Minibinder variants against a probable molybdopterin binding domain protein

The target is a probable molybdopterin binding domain protein from Bacillota, and the sequence shown may be a single domain of it.

Target sequence: MDDITIEEVVIIPTGGEIKQGIVLDTNSPKLMELILKKWPDCKVIRTPPPEDDISAIQKEVKKWGKCKGIIFITGGAGGGKKFNSGLTVDCTHVAVLELIQNAESVEIHGSNGHLLAKIVVGKYEEKVIITLPGPTVEAVSGAKAALKVLDKGLLDCKVIAFEVADAIFSQYPQKEKILNQY

The site spans a helix, a strand and the neighboring loops. A 74-residue minibinder meets it with its second and third helices.

Starting binder sequence: MTAEEIIQDVEDRLEKVIEIVESNKSRKEKLEAAYKLMMIVAEYAEENPLDPDLLKFLHETFEALAELEYELMN

A model of the two together, with the target as the first chain:
């Protein structure tokens, strides 16, 4: 078995409501517990929430590329009843997709066609970037799947994206919904 | 629990975290103390989603602990 040690995990909480303190970032402490339970010697960092714009999110990601590990970015469009019907840009996923040309993207849609969750996985320097939905149950389920894949030494972003999305999809009542990998 | 009871519990626990952080305990022990209180704060917030004054207090406490963890890791 390859001895692939994750040296550092960075958690970047995103979303205007997180930055403003309207919604408490319940994801970060649960992700930190999950990571430290699996890798007790891992360095785990929760950044201050960036401004909810593409440039700010990219700037935060760029700070952390050099050390081998994971960047989890929580928030943005995806799952649950928190999404507004407006025309708001999903700064998180746009920021990641513009930063990484060959990122893998998986979308989960409900039976009514609305987007439930979007997962983007890609490499930036020495980091694997993994986006997670805002709802905590979904984020934790996705993170568990990501850690399981990476613990096996599987550094294939397509595999990671699918396994993360599959774990999140299993949280919805209608498991017959279609996963679309782009 | 009432909002006042939650606030008192969090403040009591925060005093203990501060004592640990100011001690000669290891960095890991200090991080674990901060982390455990962050989890308790998060649970209180999930249990009380419609109390804006309580949520403001919990948010401020959570962010202070997150800043502490960031500084201890760096």
């Amino acid at each position: 078995m390859d001895d692939i040690t994750i040296e550092e995990v960075v958690i970047i909480p995103t979303g205007g409501e997180i930055k403003q303190g309207i919604v408490l970032d319940t994801n970060s402490p649960k992700l930190m517990e999950l990571i430290l339970k699996k890798w007790p010697d891992c360095k785990v960092i929760r950044t201050p929430p960036p401004e909810d714009d593409i440039s700010a999110i990219q700037k935060e990601v760029k700070k952390w590329g050099k050390c081998k590990g994971i960047i989890f970015i929580t928030g943005g469009a995806g799952g649950g009843k928190k999404f507004n019907s407006g025309l708001t840009v999903d700064c998180t996923h746009v920021a990641v997709l513009e930063l990484i040309q060959n990122a893998e993207s998986v979308e989960i849609h409900g039976s009514n066609g609305h987007l439930l969750a979007k997962i983007v996985v890609g490499k930036y320097e020495e980091k694997v970037i993994i986006t997670l939905p805002g709802p905590t149950v979904e984020a934790v389920s996705g993170a568990k799947a990501a850690l399981k894949v990476l613990d096996k030494g599987l550094l294939d972003c397509k595999v990671i994206a699918f396994e993360v999305a599959d774990a999140i999809f299993s949280q919805y009542p209608q498991k017959e919904k279609i996963l679309n990998q782009y | 629990m009432t909002a006042e009871e939650i606030i008192q519990d969090v403040e009591d626990r925060l005093e203990k975290v501060i004592e640990i952080v100011e001690s000669n305990k290891s960095r890991k022990e200090k991080l674990e103390a901060a982390y455990k209180l962050m989890m308790i704060v998060a649970e209180y917030a999930e249990e009380n989603p419609l109390d804006p004054d309580l949520l403001k207090f919990l948010h401020e406490t959570f962010e202070a602990l997150a800043e502490l963890e960031y500084e201890l890791m760096n």

On the target, a loop carrying G21, I22, L24, D25 and T26 leads into the helix bearing P29, K30, M32, E33 and L36. The strand contributes K43 to R46, with P48, P49 and W64 nearby. All structures and binding outcomes described here are computed predictions, and none comes from an experiment.

Each step makes one or two substitutions in the current lead, the best binder up to that point, beginning with the starting design.

1. Y70E, in binder helix 3, is expected to give a weaker binder, though with some doubt. The tyrosine rests against target I45, P48 and W64, a nonpolar patch that plausibly suits a ring better than a carboxylate in this design. The variant cannot be placed reliably on the target, and the starting design remains the current lead.

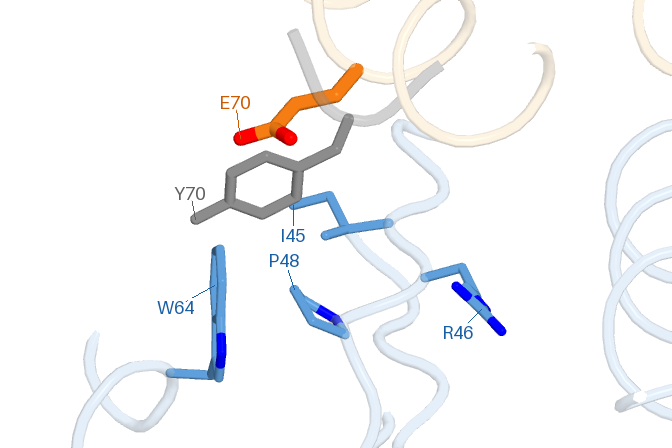
Binder substitution Y70E beside target I45, R46, P48 and W64, with the old side chain in gray, the new one in orange and target residues in blue. Dashes in these pictures mark polar contacts in a single prediction; the text counts only contacts that most of the models share.

2. With V41I in helix 2 and M73Y in helix 3, the design is expected to be a stronger binder. Y73 keeps the methionine's contacts with target K43 and I45, and adds packing and a backbone hydrogen bond with target V44. I41 grazes target L24, where valine has no lasting contact, and binder A45 and L55 gain contacts with the target loop as binder H59 leaves L24. The fuller hold on the strand is a plausible cause, but neither substitution is tested alone. Both are carried forward.

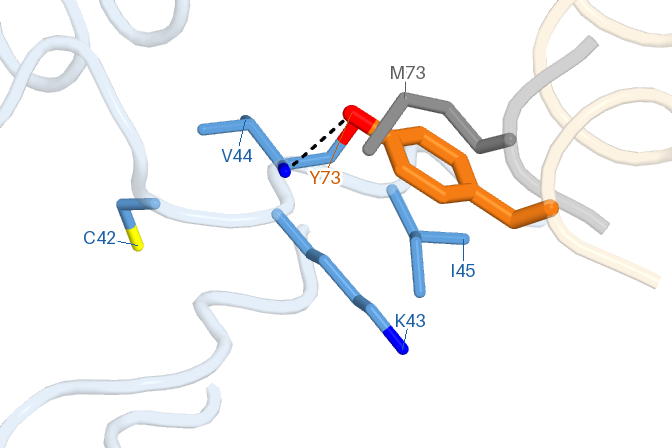
Binder substitution M73Y with target C42, K43, V44 and I45.

3. Y70E, now made on the new lead, is expected to yield a weaker binder. The tyrosine covers target I45, T47, P48 and W64, whereas the glutamate holds no consistent contact. Binder E46 also loses its salt bridge to target K30, among other shifts. A new contact between binder L31 and target L36 apparently does not make up for the losses, and the lead is unchanged.

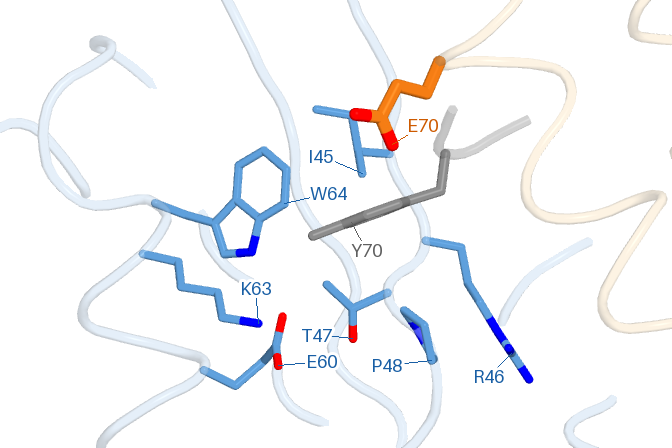
Binder substitution Y70E among target residues including I45, T47, P48 and W64.

4. Y35M and F62W together are expected to make a much weaker binder. In the current lead, Y35 on helix 2 lies against target M32 and L36, while F62 on helix 3 sits among target L24, D25 and P29. Losing one ring or enlarging the other could spoil the fit, but there is no dependable model of the complex to tell which. Neither is kept.

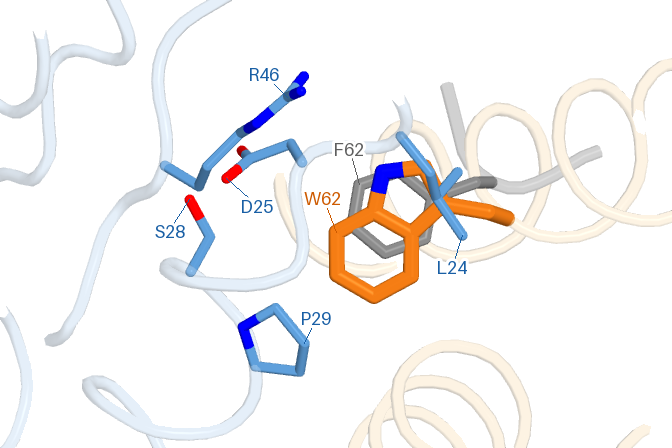
Binder substitution F62W with target L24, D25, S28, P29 and R46.

5. The helix 3 pair E63N and E69K is expected to produce a far weaker binder. In the lead, E63 forms a salt bridge with target R46, and E69 touches target M32 and hydrogen bonds to the R46 backbone. The variant's placement is uncertain, but removing two negative charges and adding a positive one near an arginine is likely unfavorable. The lead stands.

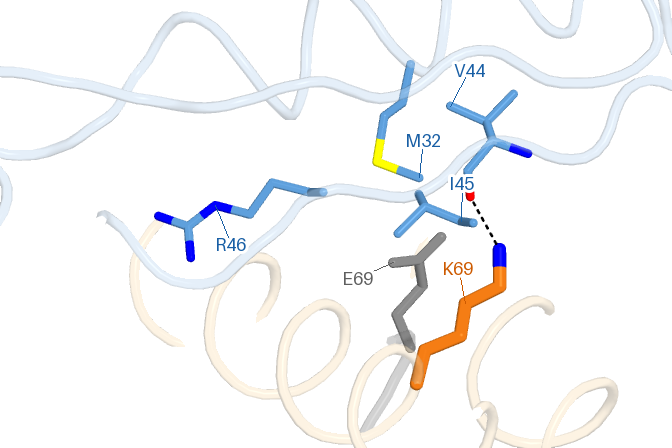
Binder substitution E69K with target M32, V44, I45 and R46.

6. Combining H59A with E69K gives what is expected to be a weaker binder. H59, on helix 3, rests on target G21, while alanine only brushes target G21 and L24. K69 still reaches target M32 but lacks the hydrogen bond to the R46 backbone, and binder helix 2 loses contacts with target L24 and T26. Either substitution could be responsible, and both are dropped.

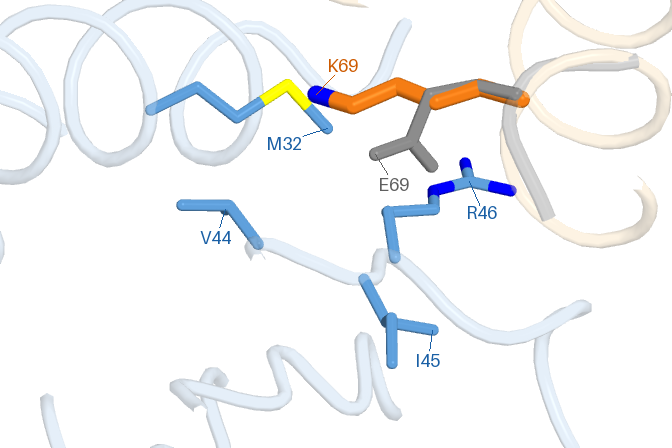
Binder substitution E69K near target M32 and strand residues V44 to R46.

7. The A66Q variant is expected to be a much weaker binder. This helix 3 alanine sits directly against target R46, so there may be little room for a longer, polar side chain. No reliable bound arrangement emerges to confirm that crowding. Alanine stays.

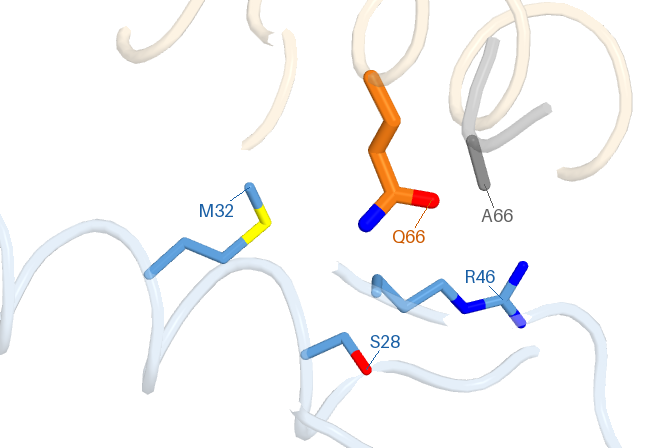
Binder substitution A66Q with target S28, M32 and R46.

8. For H59G, the expectation is a weaker binder. The histidine's packing against target G21 gives way to a faint touch on target L24, and binder L55 parts from target I22. Glycine has no side chain to reach the loop and may also loosen helix 3. The current lead keeps H59.

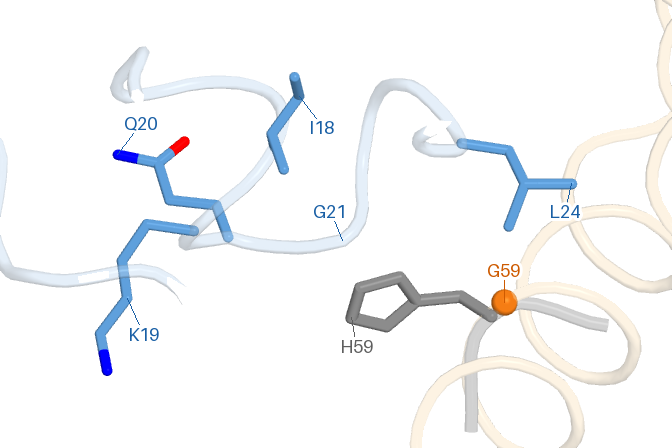
Binder substitution H59G with target I18, K19, Q20, G21 and L24.

9. K56E with H59Q, both on helix 3, is expected to give a far weaker binder. K56 has no persistent target contact, H59 lies on target G21, and the variant has no trustworthy placement. The result fits a preference for histidine at position 59, although the charge reversal may also matter and the contacts do not explain the size of the drop. Neither is retained.

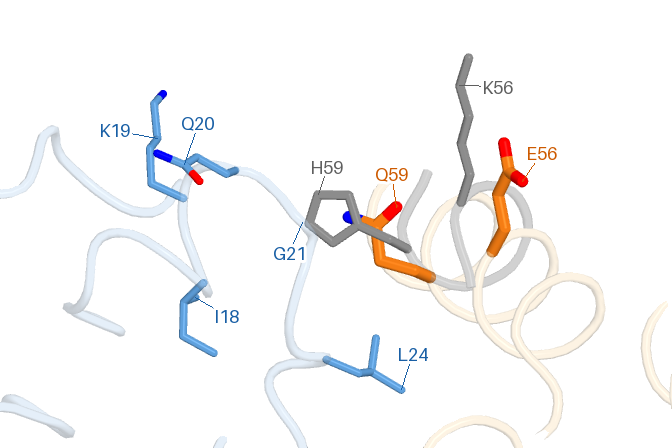
Binder substitutions H59Q and K56E with target I18 to G21 and L24.

10. A45G, in helix 2, is expected to make a stronger binder. Alanine packs against target L24, which glycine only skims. Binder H59 regains contact with L24 as binder F62 loses it, while binder L55 leaves target I22 and the salt bridge from binder E46 to target K30 disappears. The smaller residue may let the loop settle differently, but the contacts offer no clear explanation. This variant becomes the current lead.

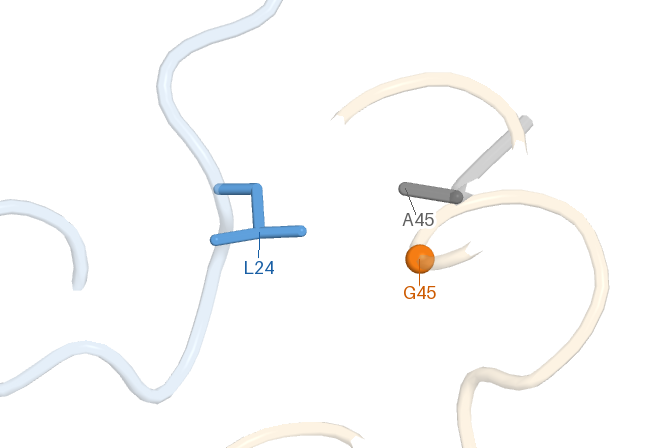
Binder substitution A45G beside target L24.

11. With F62R and Y73W, a much weaker binder is expected. In the lead, F62 contacts target D25 and P29, and Y73 lies along target K43, V44 and I45. Arginine would put a charge against the proline, while tryptophan would bring more bulk to the strand. The complex cannot be modelled with confidence, so these remain possibilities. Both are set aside.

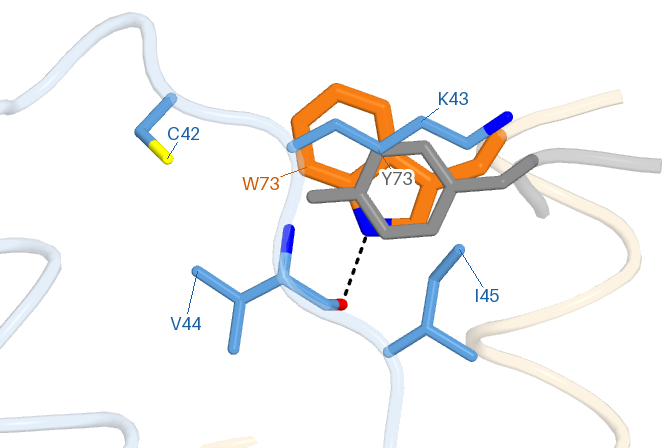
Binder substitution Y73W with target C42, K43, V44 and I45.

12. M39K, in helix 2, is expected to leave the design a far weaker binder. Methionine spreads across target P29, K30 and E33, and lysine trades that packing for a salt bridge to E33. Binder K28 and H59 also lose contacts with target P40 and L24, respectively. Nonpolar coverage of this target helix seems to be worth more than an ion pair, and M39 stays.

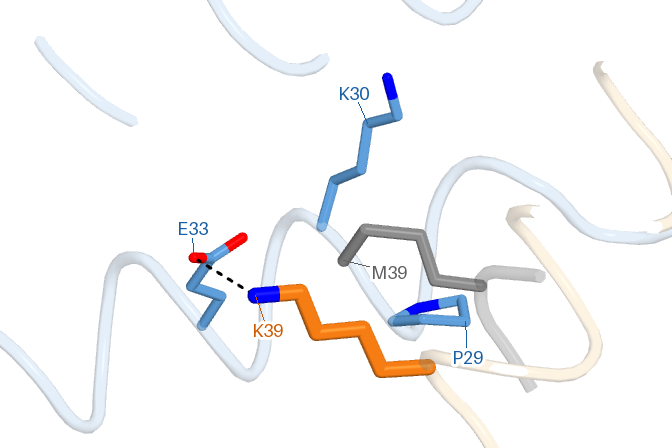
Binder substitution M39K with target P29, K30 and E33.

13. L31V together with Y70E is expected to give a much stronger binder. On helix 2, V31 lightly touches target L36, where the leucine has no stable contact. E70 keeps only target I45 from the patch that tyrosine covers. Binder F62 picks up target R46 as binder A66 loses it, and binder H59 leaves target L24. These contacts do not account for so large a gain. Y70E alone fares poorly on earlier leads that lack G45, and L31V is never tested alone, so neither can take the credit. Both enter the current lead.

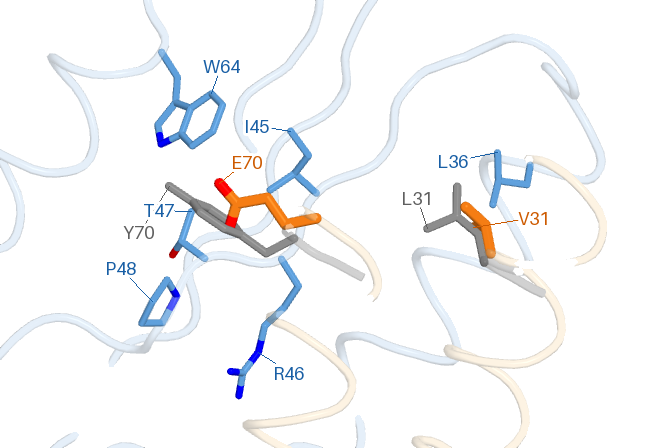
Binder substitutions Y70E and L31V with target L36, I45 to P48 and W64.

14. The Y35N variant is expected to be a much weaker binder. Tyrosine spans target M32, E33 and L36. The shorter asparagine touches target P29 and M32 and hydrogen bonds to the P29 backbone, but no longer reaches E33 or L36. Binder E63 also slips off target P49. The new hydrogen bond appears to be a poor exchange for the ring's broad coverage, and Y35 is retained.

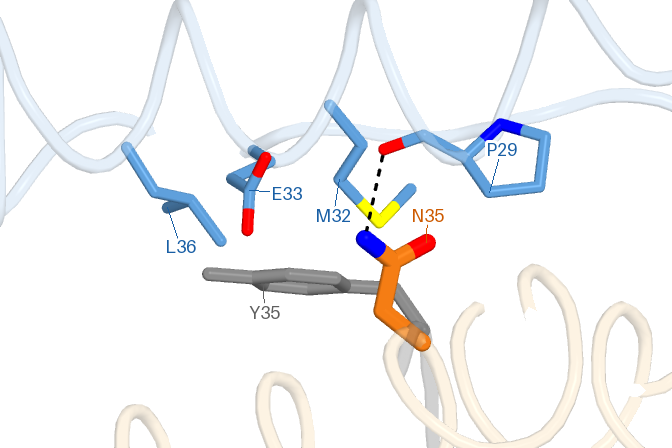
Binder substitution Y35N with target P29, M32, E33 and L36.

15. Y35F plus E63Q is expected to result in a far weaker binder. Phenylalanine preserves the packing against target M32, E33 and L36. Glutamine reduces the salt bridge with target R46 to a neutral hydrogen bond and loses target P49. The contacts point toward the lost charge, consistent with step 5, although the missing tyrosine hydroxyl cannot be excluded. Neither is carried forward.

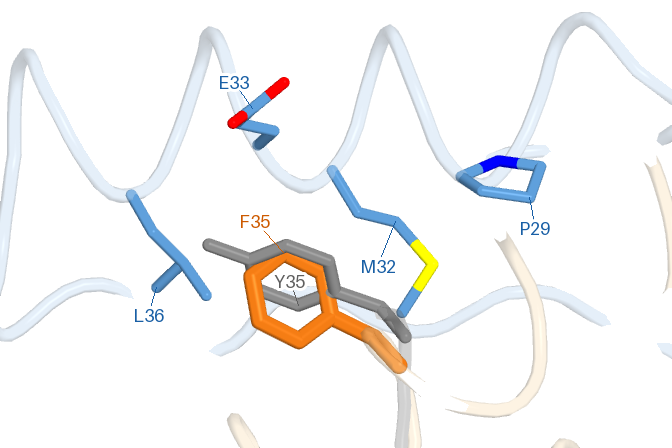
Binder substitution Y35F with target P29, M32, E33 and L36.

The best design overall is the lead from step 13, which carries L31V, V41I, A45G, Y70E and M73Y. It is expected to be a much stronger binder than the starting design, and its interface is modelled with confidence.

Final binder sequence: MTAEEIIQDVEDRLEKVIEIVESNKSRKEKVEAAYKLMMIIAEYGEENPLDPDLLKFLHETFEALAELEEELYN

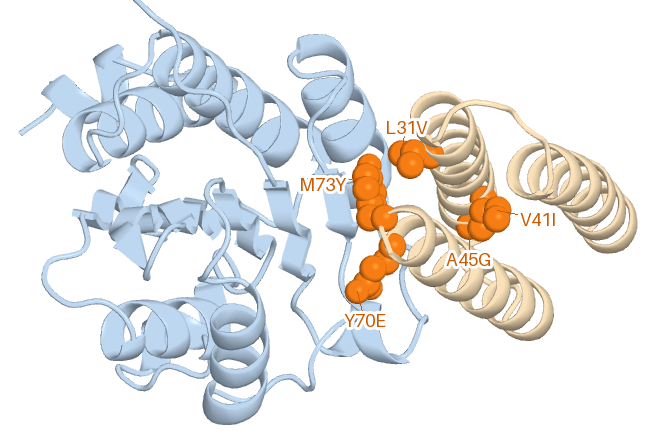
The whole final complex, with the target in pale blue, the binder in pale orange and side chains that differ from the start as orange spheres.

Along the target helix from P29 to L36, the predictions favor broad, largely nonpolar packing from the binder: an aromatic ring at 35 and methionine at 39, supported by M38. Against the target loop they favor histidine at binder position 59 and phenylalanine at 62, with binder A42 resting on target T26. Around target R46, the preferred binder pattern is glutamate at 63 for the salt bridge, a small residue at 66 and glutamate at 69. Tyrosine at 73 extends the interface along the strand and hydrogen bonds to the backbone of target V44. The evidence for positions 62, 63, 69 and 73 comes only from paired substitutions.

In the binder, the predictions argue against a short polar residue at 35, lysine at 39, glutamine at 66, trimming back H59, or removing negative charge near target R46. They favor glycine at 45 despite its lighter contact. Position 70 depends on context: glutamate is favored only in the design that also carries V31 and G45, so it should not be assumed to help on its own.